The target is a DUF6471 domain-containing protein from Burkholderiales, and the sequence used here may be a single domain of it. Its binding site is a largely helical, hydrophobic surface bordered by polar and charged residues.

Target sequence: MDKEWEAEAKQLLKAELARQGVTYRELVSKLEVLGIKDDEKAIGNRISRGKFTLVFFLQCMRAIGVQQVDLRDRTKRADIGGSRTPW

The starting design is a 69-residue minibinder with two helices: MSESEIDEELEKELREMERQYEDAKRYIASLSDVSPRERASLERWAEGYNALKLEFFRRALEELEKEAS

Structure prediction before any mutation:
């Protein structure tokens, strides 16, 4: 039961990283800029196991997606219909 | 595991999910450096994530009830 959810949570995060073109190491660096202070290995293990909180997931989305959306809206629209992952 | 112990584990999991969703809403509300568009995006992510996790939980519960019948 938990393993199925953990696999889905991991895939959600990895899929968004791929869509935004953000490497794993870049994500860790971006999280540190936001003040999420954890060592790189601990962050990597948390992500690879799918054992992270909803707040942590949002911190990742903030680090990779929300900042880029602001810049794209202000300068140029390249992909109007595909820039979000609606639920 | 007895039915009583299963019910306690399920209730604990539901409370944990509620806590995480409340924490997420509180986290988003605390952000002062985000645009209205950015805030709305984070809110949609939190809502969708929580709804998806609840669906996985409900499916697991339905499977347990079918095996107990």
């Amino acid at each position: 039961m938990d393993k199925e959810w953990e696999a889905e949570a991991k895939q959600l995060l990895k899929a968004e990283l791929a869509r935004q073109g953000v490497t794993y190491r870049e994500l860790v660096s971006k999280l540190e800029v936001l003040g999420i202070k954890d060592d790189e290995k601990a962050i990597g293990n948390r992500i690879s196991r799918g054992k992270f909180t909803l707040v942590f997931f949002l911190q990742c989305m903030r680090a990779i997606g929300v900042q880029q959306v602001d810049l794209r809206d202000r300068t140029k629209r390249a992909d109007i219909g595909g820039s979000r992952t609606p639920w | 595991m007895s039915e009583s112990e299963i019910d306690e584990e399920l209730e604990k999991e539901l409370r944990e999910m509620e806590r995480q969703y409340e924490d997420a809403k509180r986290y988003i509300a605390s952000l002062s450096d985000v645009s209205p568009r950015e805030r709305a995006s984070l809110e949609r992510w939190a809502e969708g994530y929580n709804a998806l996790k609840l669906e996985f939980f409900r499916r697991a519960l339905e499977e347990l009830e079918k095996e107990a019948s």

At the outset, Q20, A24, Y27 and I28 on the binder's first helix meet the target between T53 and R62. On the second helix, W45 and Y49 lie against target F57, while Y49, L52, K53 and F56 surround target W5. All structures and effects on binding described here are computed rather than measured. Each mutant is compared with the template, the best design so far.

## Mutant 1: A46M

A46M, in the second helix, is predicted to be neutral. Alanine already rests against target L58, and the longer methionine finds no additional partner. The starting design remains the template.

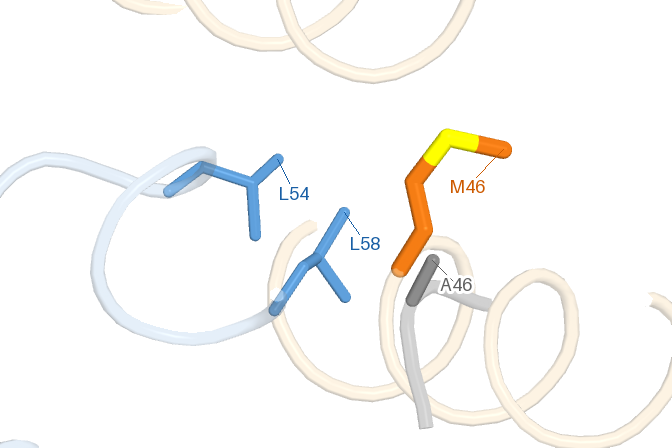
A46M beside target L54 and L58, with the old side chain in gray, the new one in orange and target residues in blue. Here and below, any dashes link polar atoms that lie close in one sampled model; the description keeps to bonds found in a majority of the models.

## Mutant 2: Y49I and L52W

This second-helix double mutant is a poorer predicted binder and is discarded. I49 keeps the tyrosine's contacts with target L54 and F57 but loses W5. W52 also leaves target W5, retaining E8 and adding A9 and R74. Withdrawal from the broad W5 ring may be the cost, although neither mutation is tested alone.

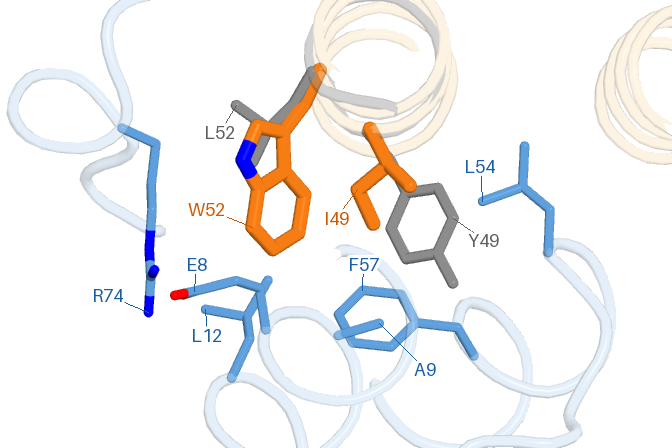
Y49I and L52W among target E8, A9, L12, L54, F57 and R74, with the old binder superimposed on the new pose.

## Mutant 3: Q20M and L42E

Together, these mutations, one in each helix, are predicted to be strongly deleterious. No reliable binding pose emerges, and neither is kept. In the template, Q20 lies against target T53 and hydrogen-bonds to the L54 backbone, a bond methionine is ill suited to replace. Binder L42 contacts target R62 and V66, so glutamate would put a charge where nonpolar packing was. Either change could be responsible.

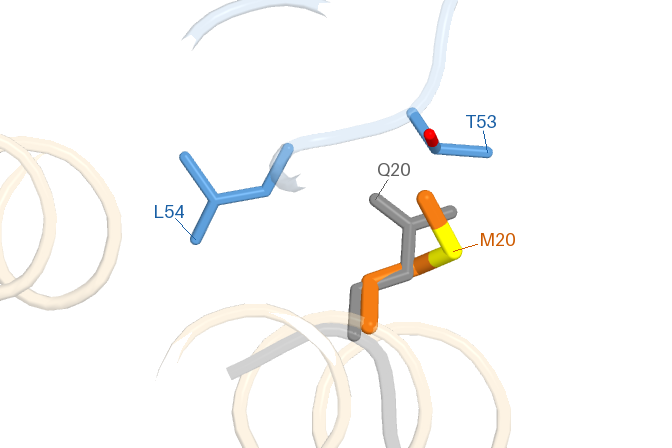
Q20M near target T53 and L54, with the mutant superimposed on the template's pose.

## Mutant 4: D23P

D23P is expected to reduce affinity and is rejected. Both residues only graze target V55, so the local contacts do not explain the result. Proline lacks a backbone amide hydrogen and may distort the first helix between binder Q20 and Y27.

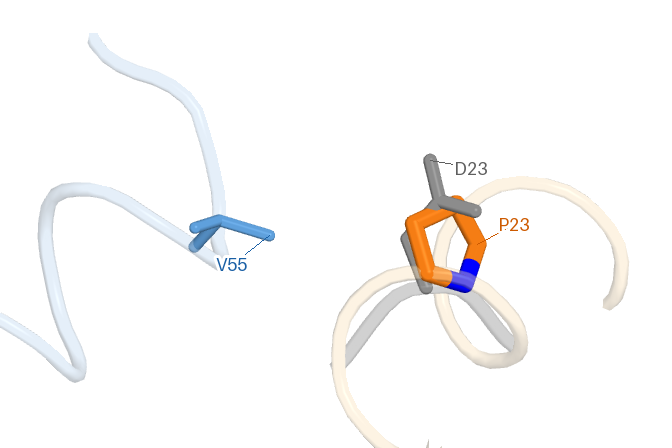
D23P beside target V55.

## Mutant 5: Y49M

Predicted affinity is essentially unchanged by Y49M, and the template stands. Methionine preserves packing with target W5, L54 and F57 and also reaches L12. An aromatic ring therefore seems dispensable here if a flexible hydrophobic chain spans the same partners.

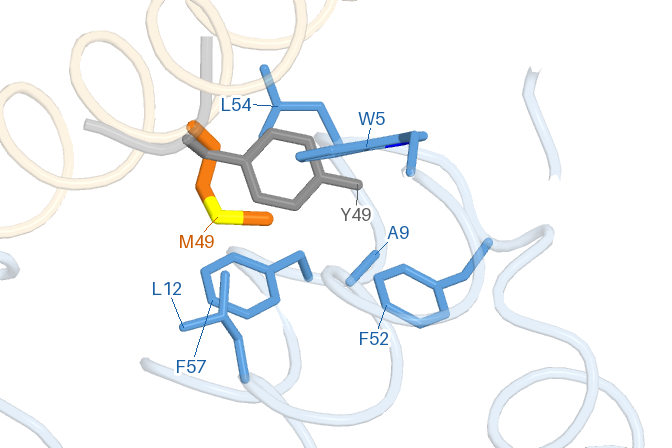
Y49M among target W5, A9, L12, F52, L54 and F57.

## Mutant 6: A24I

The predicted effect of A24I is strongly negative, so alanine stays. This first-helix residue sits against target L54, whereas the mutant cannot be placed on the target with confidence. A plausible inference is that the gap is too narrow for a bulky, β-branched side chain.

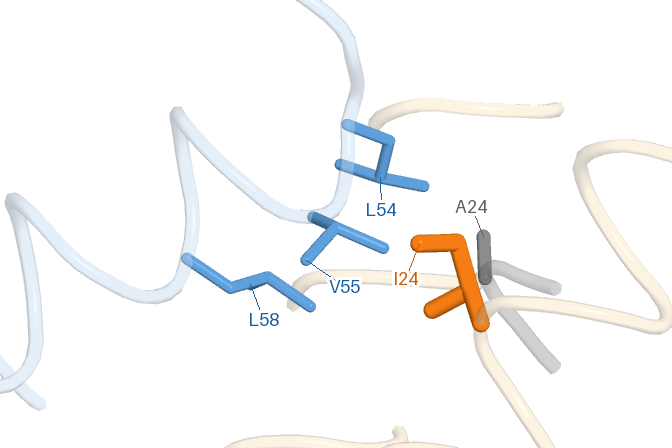
A24I with target L54, V55 and L58.

## Mutant 7: S41N and K53L

Predicted affinity is lower for this second-helix pair, which is dropped. N41 loses the serine's marginal contact with target V66. L53 still meets target W5, as lysine does, but the binder shifts, and its Y49, L52 and F56 all leave that ring. New contacts, including binder M17 with W5, apparently fail to compensate. The shift cannot be assigned to either mutation alone.

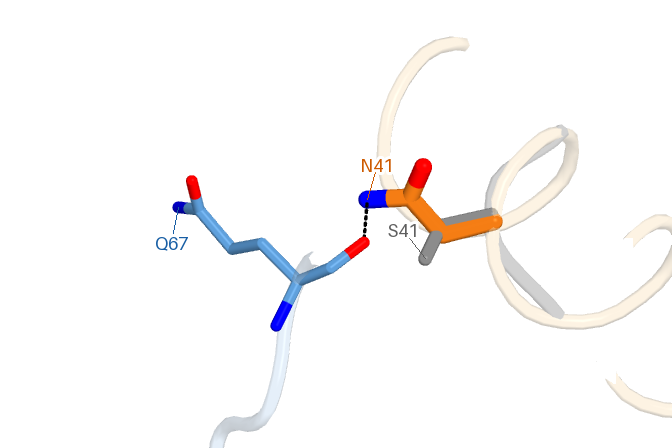
S41N near target Q67, with the old binder superimposed on the new pose.

## Mutant 8: R44Y and L52Y

These two second-helix mutations are predicted to be neutral together and are not retained. Y44 hydrogen-bonds to target W87, which arginine only brushes. Y52 keeps target W5 and E8, hydrogen-bonds to the latter, and adds L12, P86 and W87. A more extensive interface is not necessarily a better one.

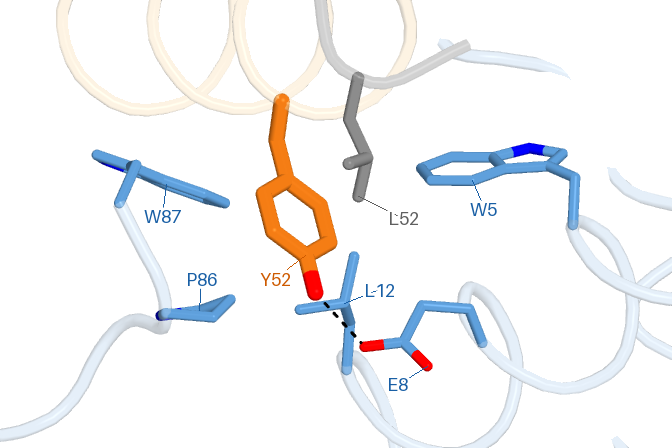
L52Y among target W5, E8, L12, P86 and W87.

## Mutant 9: S41L

S41L is expected to leave affinity about the same. Leucine trades a glancing contact with target V66 for packing against Q67, and binder R44 gains target V69. These additions along a target loop bring no clear advantage, and serine remains.

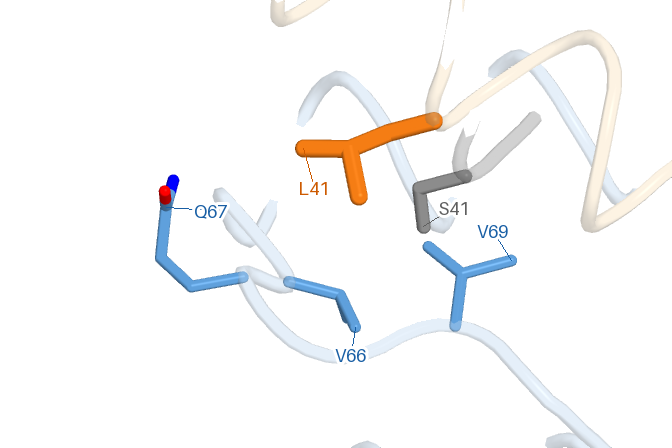
S41L beside target V66, Q67 and V69.

## Mutant 10: L31A

The predicted effect of L31A, in the binder's connecting loop, is neutral. Alanine gives up most of leucine's contact with target R62, but binder V34 now leans on that arginine, perhaps compensating. The template keeps leucine.

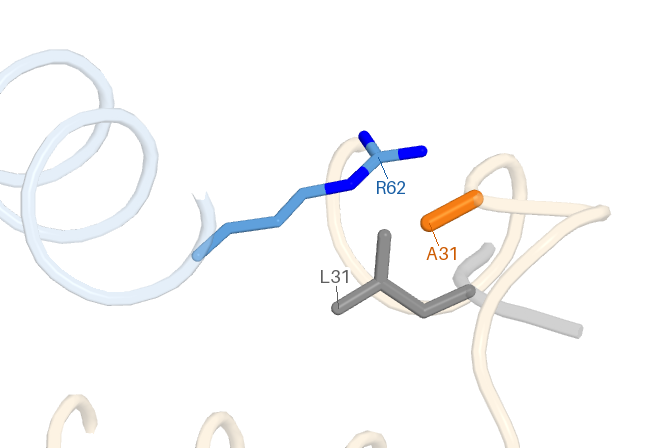
L31A beside target R62.

## Mutant 11: W45M

W45M, in the second helix, is predicted to be beneficial and becomes the new template. Tryptophan contacts target F57, M61 and W87; methionine keeps M61 and exchanges the others for loop residues Q67 and Q68. Binder L10 also gains target M1, and binder L52 gains target L71 and D73. The slimmer, flexible side chain may let the whole binder settle more comfortably.

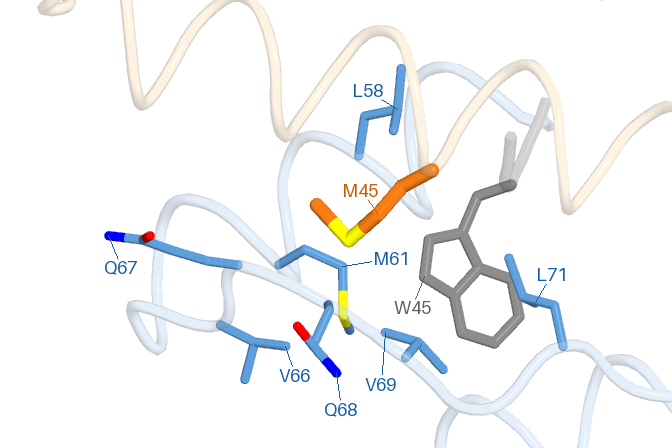
W45M among target L58, M61, V66, Q67, Q68, V69 and L71.

## Mutant 12: M45Y and R59Y

Relative to the W45M template, this second-helix pair is expected to reduce affinity and is rejected. Y45 contacts target F57 and M61 and hydrogen-bonds to E16, but abandons Q67 and Q68. Y59 has no stable partner, whereas arginine forms a salt bridge with target D73 and a hydrogen bond with T75. Either the return of a ring at 45 or the loss of these polar links could account for the decline.

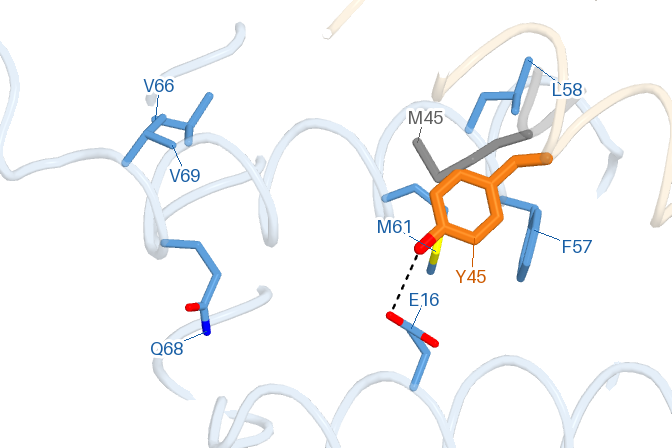
M45Y among target E16, F57, L58, M61, V66, Q68 and V69.

## Mutant 13: K53R and K66R

This double mutant is a better predicted binder, and both second-helix mutations join W45M in the template. R53 lies against target W5, as lysine does, and position 66 has no lasting target contact before or after. Some packing elsewhere is even lost, including binder L52 with target L71, so the contacts do not explain the gain. Arginine stacks well on tryptophan and favors helices, but neither mutation can be credited separately.

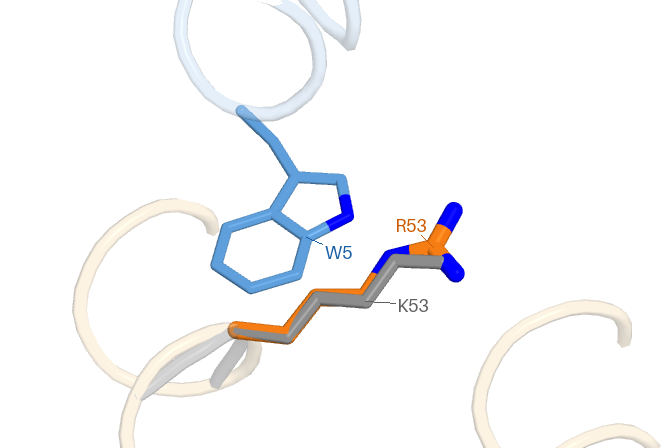
K53R beside target W5.

## Mutant 14: E13W

E13W, in the first helix, has a negative predicted effect and is discarded. Glutamate rests against target M1, while tryptophan meets D2 instead. A large ring may be a poor match for this acidic residue near the target's N-terminus.

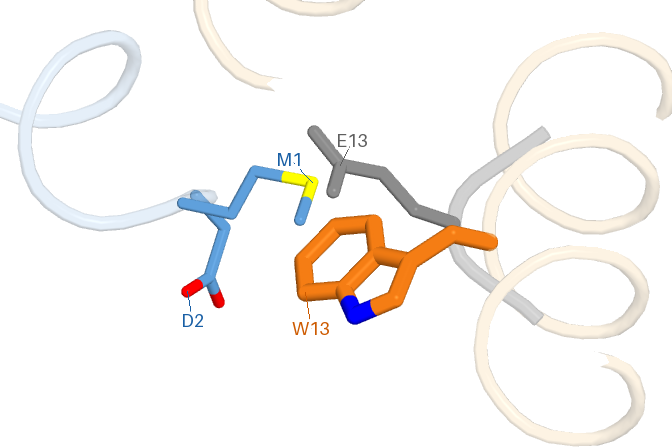
E13W near target M1 and D2.

## Mutant 15: V34I and Y49W

Predicted affinity is about the same with V34I and Y49W, leaving the template unchanged. In the loop, isoleucine only skims target R62, just as valine does. W49 retains target W5, L54 and F57 and adds A9, L12 and F52. As with Y49M, extending beyond the original partners yields no evident benefit.

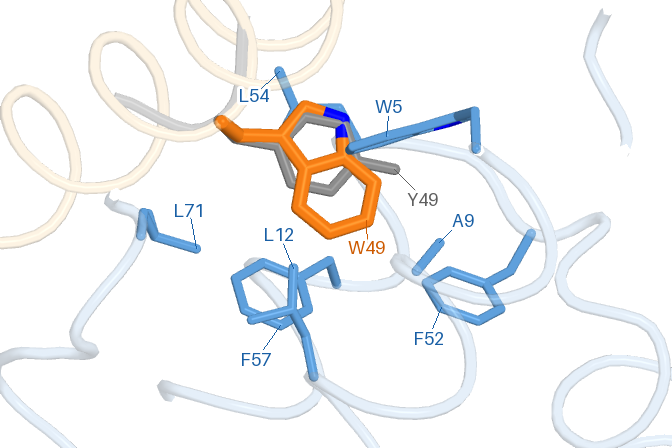
Y49W among target W5, A9, L12, F52, L54, F57 and L71.

## Mutant 16: E13F

E13F is predicted to be deleterious, and glutamate is kept. Like tryptophan, phenylalanine exchanges target M1 for D2. The agreement suggests that this position suits a flexible polar side chain better than an aromatic ring, despite the target's nearby negative charge.

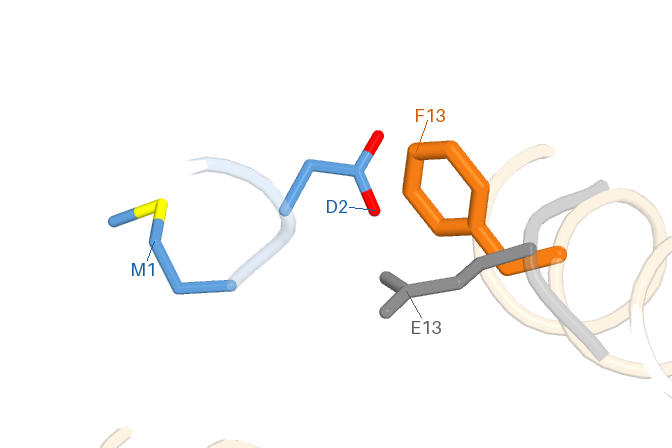
E13F near target M1 and D2.

## The final design

The best design is mutant 13, which carries W45M, K53R and K66R. Its interface is modelled with confidence, and it is a far better predicted binder than the starting design.

Final sequence: MSESEIDEELEKELREMERQYEDAKRYIASLSDVSPRERASLERMAEGYNALRLEFFRRALEELEREAS

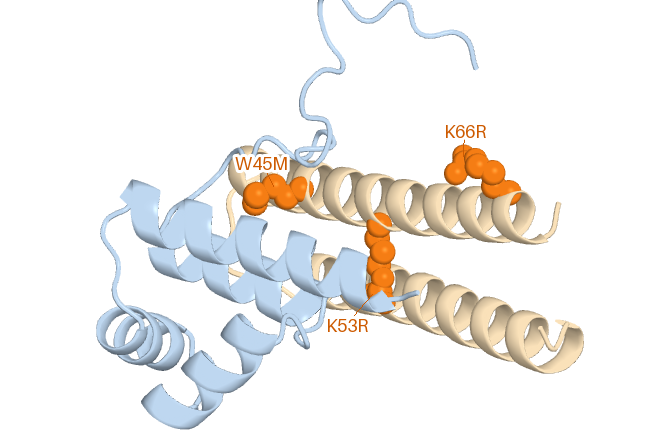
The final complex, with the target in pale blue, the binder in pale orange and the side chains of M45, R53 and R66 as orange spheres.

The predictions favor a binder that covers two adjoining areas of the target. One runs from T53 to R62. Here binder Q20 hydrogen-bonds to the target L54 backbone, a small A24 fits against L54, and binder Y27, I28, L42 and A46 enclose target L58, with Y27 also hydrogen-bonding to R62. The other centers on target W5, covered by binder Y49, L52, R53 and F56. Position 49 accepts tyrosine, methionine or, in a double mutant, tryptophan, all of which reach target W5, L54 and F57.

Around this core, the predictions favor flexible methionine over tryptophan at binder position 45, facing target M61 and Q67, and arginines at 53 and 66, tested only as a pair. Binder R59 supplies a positive charge opposite target D73.

The changes to avoid are β-branched bulk at binder position 24, proline at 23 and aromatic rings at 13. With less certainty, because the evidence comes from double mutants, the predictions also favor keeping a hydrogen-bonding residue at 20, a nonpolar one at 42, and the second helix closely packed around target W5.